# Single edits to a nanobody against a TusA-related sulfurtransferase

The target is a bacterial TusA-related sulfurtransferase.

Target sequence: MSNSCDADYFLDITSDVCPITFVKTKLKLEKMQVGETLSVRLKGEEPRRNVPESVQELGHLILKLEPEVIAEGVSVFHLLIQKKG

Starting nanobody, numbered sequentially along the chain: QVQLVESGGGLVQAGGSLRLSCAASGRTSGIDYMGWFRQAPGKEREFVAVVDVRSGNTDYAHSVKGRFTISRDNAKNTVYLQMNSLKPEDTAVYYCAVLEFPTRYIPHIYWGQGTQVTVSS

A model of the two together, with the target as the first chain:
Amino acid sequence: MSNSCDADYFLDITSDVCPITFVKTKLKLEKMQVGETLSVRLKGEEPRRNVPESVQELGHLILKLEPEVIAEGVSVFHLLIQKKG
Amino acid sequence: QVQLVESGGGLVQAGGSLRLSCAASGRTSGIDYMGWFRQAPGKEREFVAVVDVRSGNTDYAHSVKGRFTISRDNAKNTVYLQMNSLKPEDTAVYYCAVLEFPTRYIPHIYWGQGTQVTVSS
């Protein structure tokens, strides 16, 4: 289950780098209600490692982090977040 | 608190150019990045361009790369957006933004009031 259709909201940051990856994620979460979910599509090792850290520091829950396809050299991931209070 | 004053918006024909400016004042010692976002009617605010105030490195949204140039006045906390080859889809309210990272991962974002850019066909 790696499809954004299972989340309440979707954000694609595959074209972004620091600091914009963090900015877009924070702004999206700010508009959500507690308990709602966000699927973030991200690309590259830096966002894959650091965006989840940002989300956790903001106080939200990471439900999943999965590659978009199961293959060698995968660079695109889906991060599923649940907004907490 | 940082204060942002934008200017330079207006009405322009497609293919034309505009230059936006944004001056930051007040508490400016913690600024890490300055940049521009825009919001078209009925759409979410989207990233346009950013400059790292220490390194001078820039980054752009794909839709504006090659047409827009962000620059910074070395003497002051003022950022510019040179917008060339404007298209009707560039029509939006443009917001200056200042980013501060008091921690490694969490941006504090300060917004200007916005300036309207309208590109007619």

All structures and changes in binding described here are computed predictions, and none has been checked by experiment.

## CDR1 and CDR2

The first variant changes D to N at position 32 of the binder, in CDR1, where the aspartate makes no lasting contact with the target. It is predicted to bind more tightly than the starting design and becomes the baseline, the design on which subsequent edits are made and against which they are compared. N32 does not engage the target either, and the binder's Y105 stops packing against target E57, so the contacts do not account for the gain. Removing a negative charge may affect the loop's shape or its longer-range electrostatics.

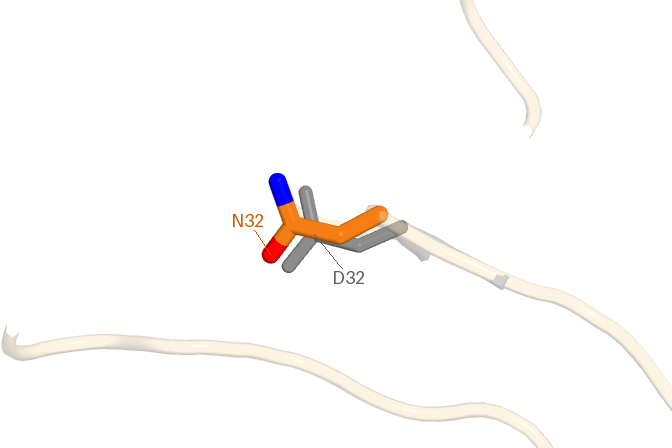
D to N at position 32, with the old side chain in gray and the new one in orange; target residues, blue in these close-ups, are too distant to appear here. Each close-up shows one of several predicted models, with close polar atoms joined by dashes; the description keeps to bonds found in a majority of the models.

In CDR2, the edit S to G at position 55 removes a side chain that has no persistent contact with the target. Predicted binding is essentially unchanged, and the baseline keeps its serine. G55 also stays clear of the target, which suggests that neither the hydroxyl nor the extra flexibility of glycine matters much here.

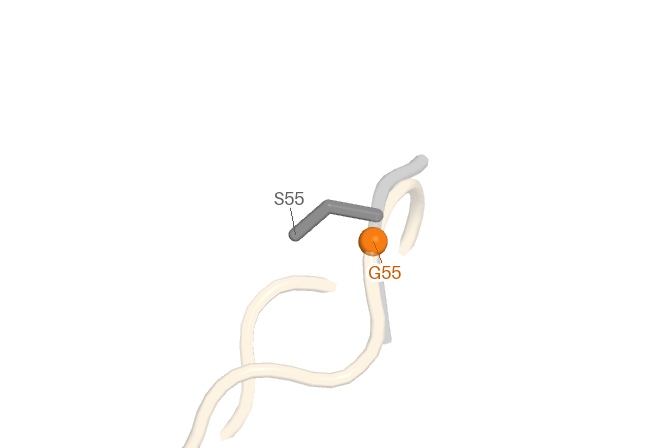
S to G at position 55, with no target residue near enough to be drawn.

Further along CDR2, D to R at position 59 reverses the charge of a residue that only grazes V17, in a loop of the target. The variant is predicted to bind about as tightly as the baseline, and the edit is not kept. R59 does pack against V17, presumably through the aliphatic part of its longer side chain, but this added contact seems too peripheral to contribute much.

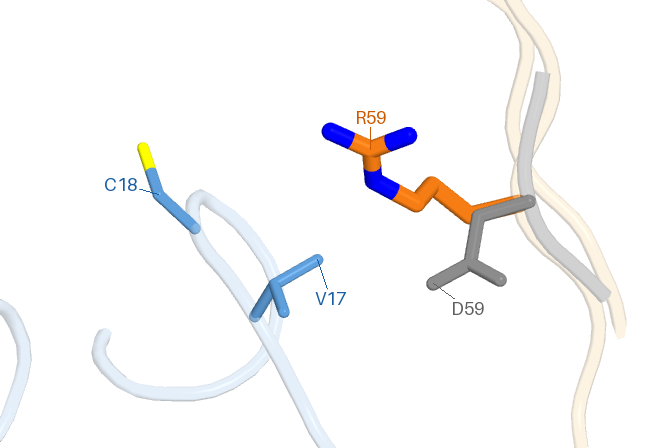
D to R at position 59, shown with target V17 and C18.

## CDR3 beside target E57 and L58

The binder's I106 rests against E57 and L58 in a helix of the target. The edit I to V at position 106 shortens it by one carbon while preserving its branched, nonpolar character. Tighter binding is predicted, and this variant becomes the baseline, carrying N32 and V106. The valine packs against the same target residues as the isoleucine did. The extra carbon therefore appears dispensable, and the smaller side chain may let CDR3 settle more comfortably against the helix.

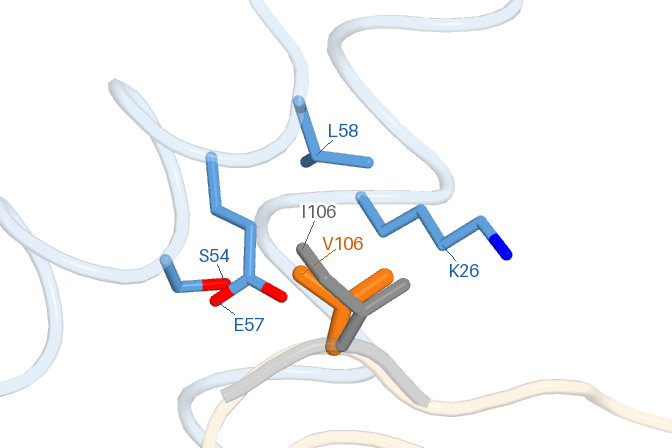
I to V at position 106, shown with target K26, S54, E57 and L58.

## Around target P19 and I20

In CDR1, Y to R at position 33 replaces an aromatic ring that packs on target P19. The variant is predicted to bind much more weakly, and Y33 stays. No reliable model of the complex emerges, so the arginine's contacts cannot be described. Aromatic faces stack well on proline rings, and a flexible, charged side chain is probably a poor substitute on this nonpolar patch.

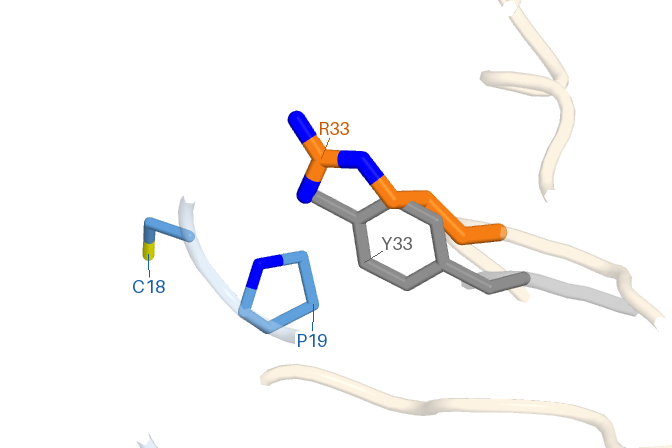
Y to R at position 33, shown with target C18 and P19.

The neighboring target residue, I20, is contacted by the binder's V50 in CDR2. With the edit V to I at position 50, predicted binding stays roughly level, and the baseline retains valine. I50 packs on target I20 just as V50 does. The site appears to have room for another carbon without rewarding it, so either branched hydrophobic residue serves.

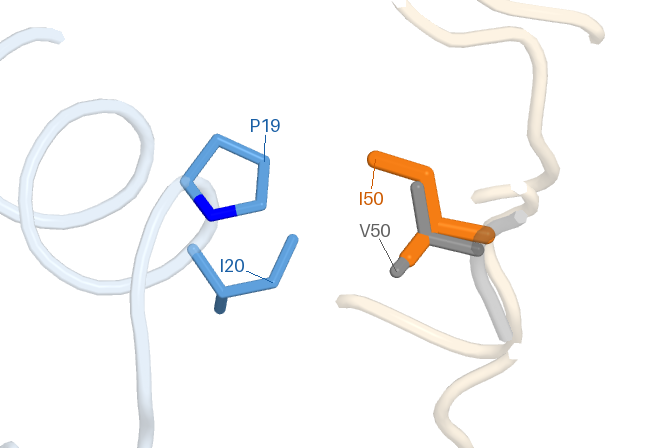
V to I at position 50, shown with target P19 and I20.

The edit F to Y at position 101 adds a hydroxyl to a CDR3 ring that lies against target P19 and F22. Although the chemical difference is small, the variant is predicted to bind far more weakly and is discarded. Its placement on the target is too uncertain for contacts to be assigned. One plausible reading is that the phenylalanine fits closely in nonpolar surroundings, where a hydroxyl would either collide with its neighbors or be buried without a hydrogen-bonding partner.

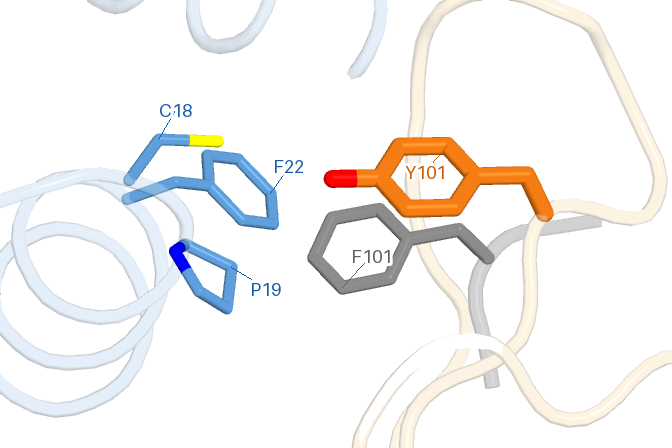
F to Y at position 101, shown with target C18, P19 and F22.

## The target helix from F22 to L27

The binder's P107, in CDR3, packs against target F22, V23 and K26 and forms a backbone hydrogen bond with K26. The edit P to A at position 107 gives a variant that is predicted to bind more weakly, so proline remains. A107 preserves the hydrogen bond but loses the side-chain packing. Elsewhere, the binder's Y105 comes away from target F22, while its framework residue E44 gains a contact with target K31. A methyl group is probably too small to fill the space that the proline ring occupies, and the backbone bond alone does not seem to compensate.

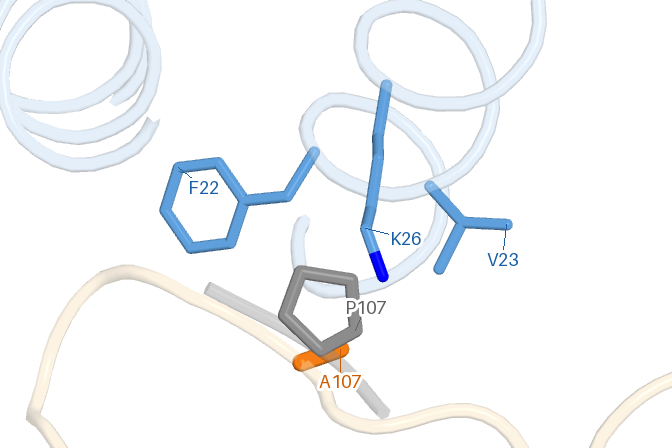
P to A at position 107, shown with target F22, V23 and K26.

Two residues along in CDR3, I to T at position 109 alters a side chain that covers target V23 and L27. Much weaker binding is predicted, and the edit is dropped. T109 makes no sustained contact with the target, and the binder's framework residue W111 also loses its packing on L27. Threonine is branched like isoleucine but is shorter and polar, which likely makes it a poor partner for this hydrophobic face of the helix. The effect on W111 suggests that the two binder residues work together in covering L27.

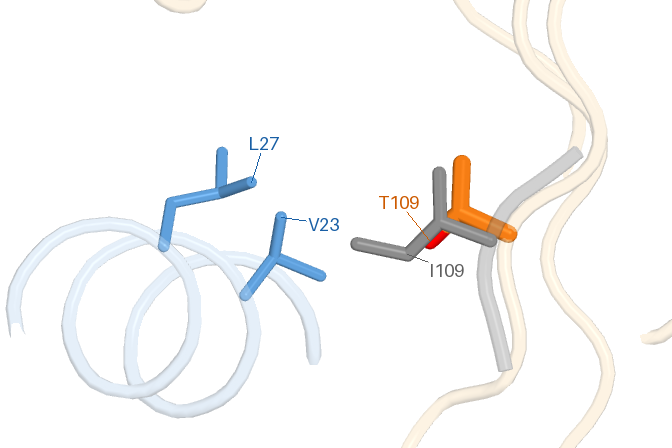
I to T at position 109, shown with target V23 and L27.

The next variant carries P to E at position 107, putting an acid in place of the ring that sits on target F22, V23 and K26. It is predicted to bind far more weakly than the baseline, which is left as it is. The complex cannot be modelled with confidence. A glutamate could in principle pair with K26, but it would also bring a charge up against F22 and V23, and that cost probably dominates.

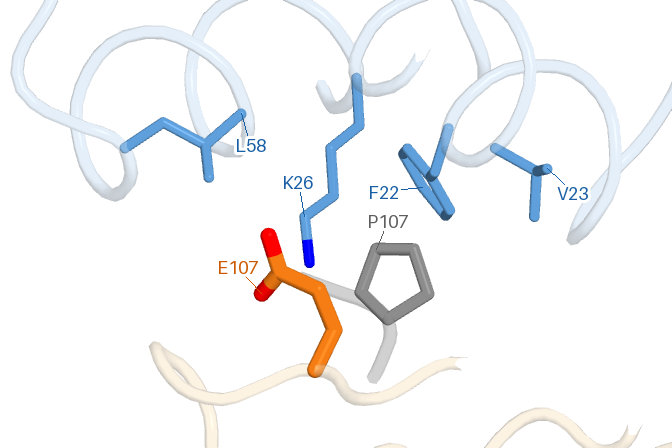
P to E at position 107, with the variant laid onto the earlier design's pose and shown with target F22, V23, K26 and L58.

## Near target E57, V17 and K26

In the baseline, the CDR3 residue T103 both hydrogen bonds to target E57 and packs against it. The edit T to S at position 103 removes its methyl group. This makes no appreciable difference to predicted binding, and threonine is retained. S103 keeps the hydrogen bond and gives up the packing, so the methyl appears to add little. The hydroxyl may be the useful part, although no variant tests its removal.

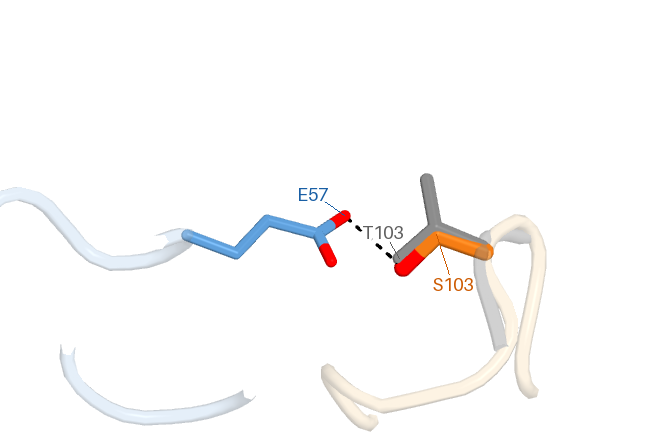
T to S at position 103, shown with target E57.

The edit D to R at position 59 is now made again, this time on the baseline containing V106, where the aspartate still only brushes target V17. Once more the variant is predicted to bind about as well as the baseline and is not adopted. R59 again packs on V17, supporting the view that closer contact with this loop residue is worth little.

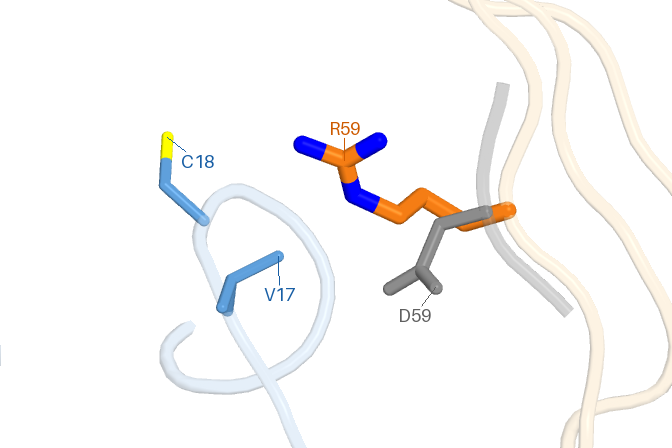
D to R at position 59 in the V106 background, shown with target V17 and C18.

In CDR3, H to D at position 108 places a negative charge on a residue that makes only glancing contact with target K26. This variant is predicted to bind more tightly and becomes the baseline, now with N32, V106 and D108. The aspartate's contact with K26 is just as marginal, and no salt bridge is seen. The gain may instead come from longer-range attraction, since this target helix carries K24, K26, K28 and K31. The contrast with glutamate at position 107 suggests that an acid suits a position beside the hydrophobic contact much better than one within it.

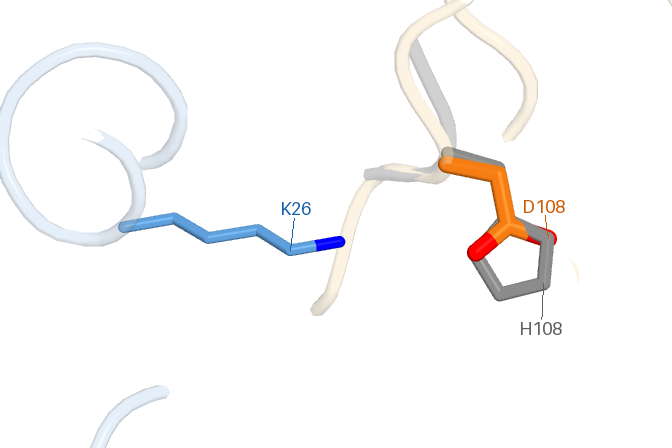
H to D at position 108, shown with target K26.

Back in CDR2, D to N at position 59 neutralizes the aspartate that lightly touches target V17. The prediction shows no meaningful change in binding, and D59 stays. N59 remains at the very edge of contact with V17. Negative, neutral and positive side chains all fare alike here, so charge at this position seems unimportant.

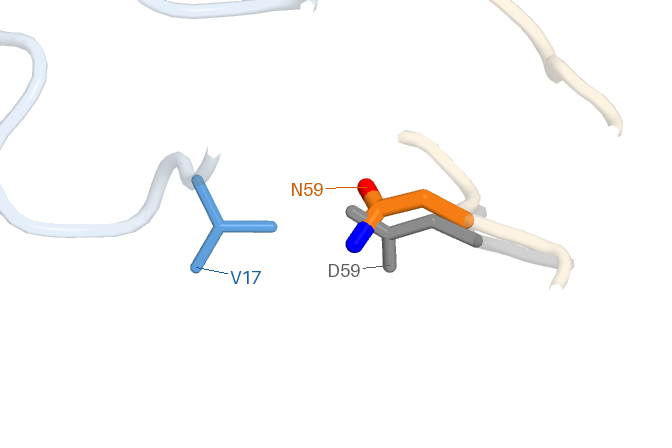
D to N at position 59, shown with target V17.

## CDR3 against target F22, V23, K26 and L27

The edit P to I at position 107 puts a branched hydrocarbon side chain in place of the proline that packs on target F22, V23 and K26. Binding is predicted to be comparable to that of the baseline, and proline is kept. I107 packs on F22 and V23 and maintains the backbone hydrogen bond to K26, though it no longer packs on that lysine. The binder's D108 now forms a salt bridge with K26. Meanwhile, its Y105 loses packing on target F22 and a hydrogen bond to target N50, and its V106 loses contact with target S54.

These gains and losses may roughly cancel. Taken with the alanine and glutamate variants, the result suggests that position 107 needs sufficient nonpolar bulk more than it needs the proline ring itself.

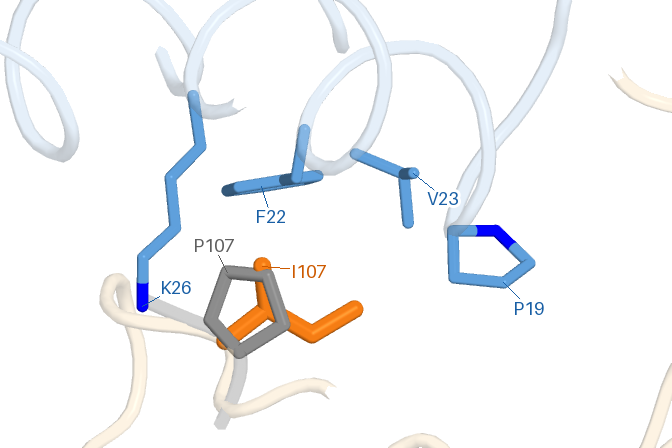
P to I at position 107, shown with target P19, F22, V23 and K26.

In the current baseline, the binder's I109 packs on target L27. Shortening it by the edit I to V at position 109 gives a variant predicted to bind more weakly, and isoleucine is retained. V109 contacts target V23 instead of L27. Both shorter residues tried here lose L27, which suggests that the reach of isoleucine matters. Valine, being nonpolar, still finds some packing, and this may explain why it costs less than threonine.

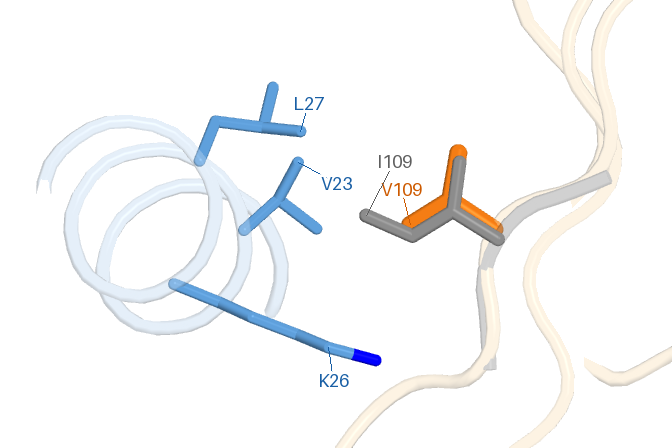
I to V at position 109, shown with target V23, K26 and L27.

## The resulting interface

The best design combines D to N at position 32, I to V at position 106 and H to D at position 108. It is predicted to bind much more tightly than the starting nanobody, and its interface is modelled with moderate confidence.

Final sequence: QVQLVESGGGLVQAGGSLRLSCAASGRTSGINYMGWFRQAPGKEREFVAVVDVRSGNTDYAHSVKGRFTISRDNAKNTVYLQMNSLKPEDTAVYYCAVLEFPTRYVPDIYWGQGTQVTVSS

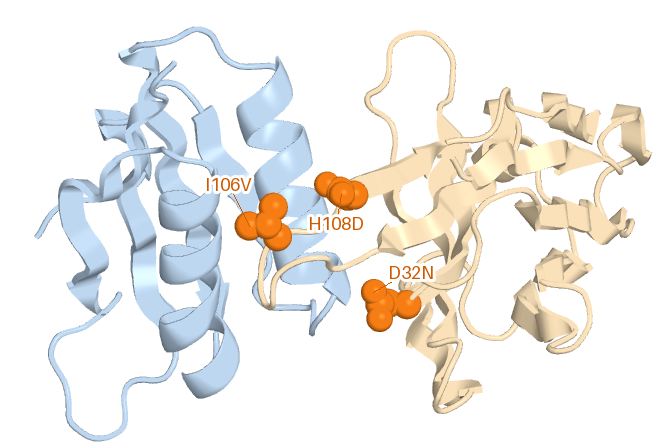
The final complex, with the target in pale blue, the binder in pale orange and the side chains that differ from the start as orange spheres.

The predictions favor a binder that covers the target's nonpolar strip of P19, I20, F22, V23 and L27 with closely fitted hydrophobic side chains. The binder positions most sensitive to editing call for an aromatic ring at 33, phenylalanine at 101, proline or isoleucine at 107, and isoleucine at 109. Valine or isoleucine suits position 50. The binder's F37, F47, L99 and W111 complete this surface, its Y105 lies across target F22, N50, E53 and S54, and its E44 forms a salt bridge with target K28, but none of these binder residues is tested by an edit.

Around that core, the predictions favor valine over isoleucine at binder position 106, an acid at 108 near target K26, and asparagine over aspartate at 32. Threonine and serine serve equally at 103 opposite target E57, and positions 55 and 59 are indifferent to the edits tried. The changes to avoid are a charge at 33 or 107, a hydroxyl at 101 or 109, and a smaller side chain at 107 or 109.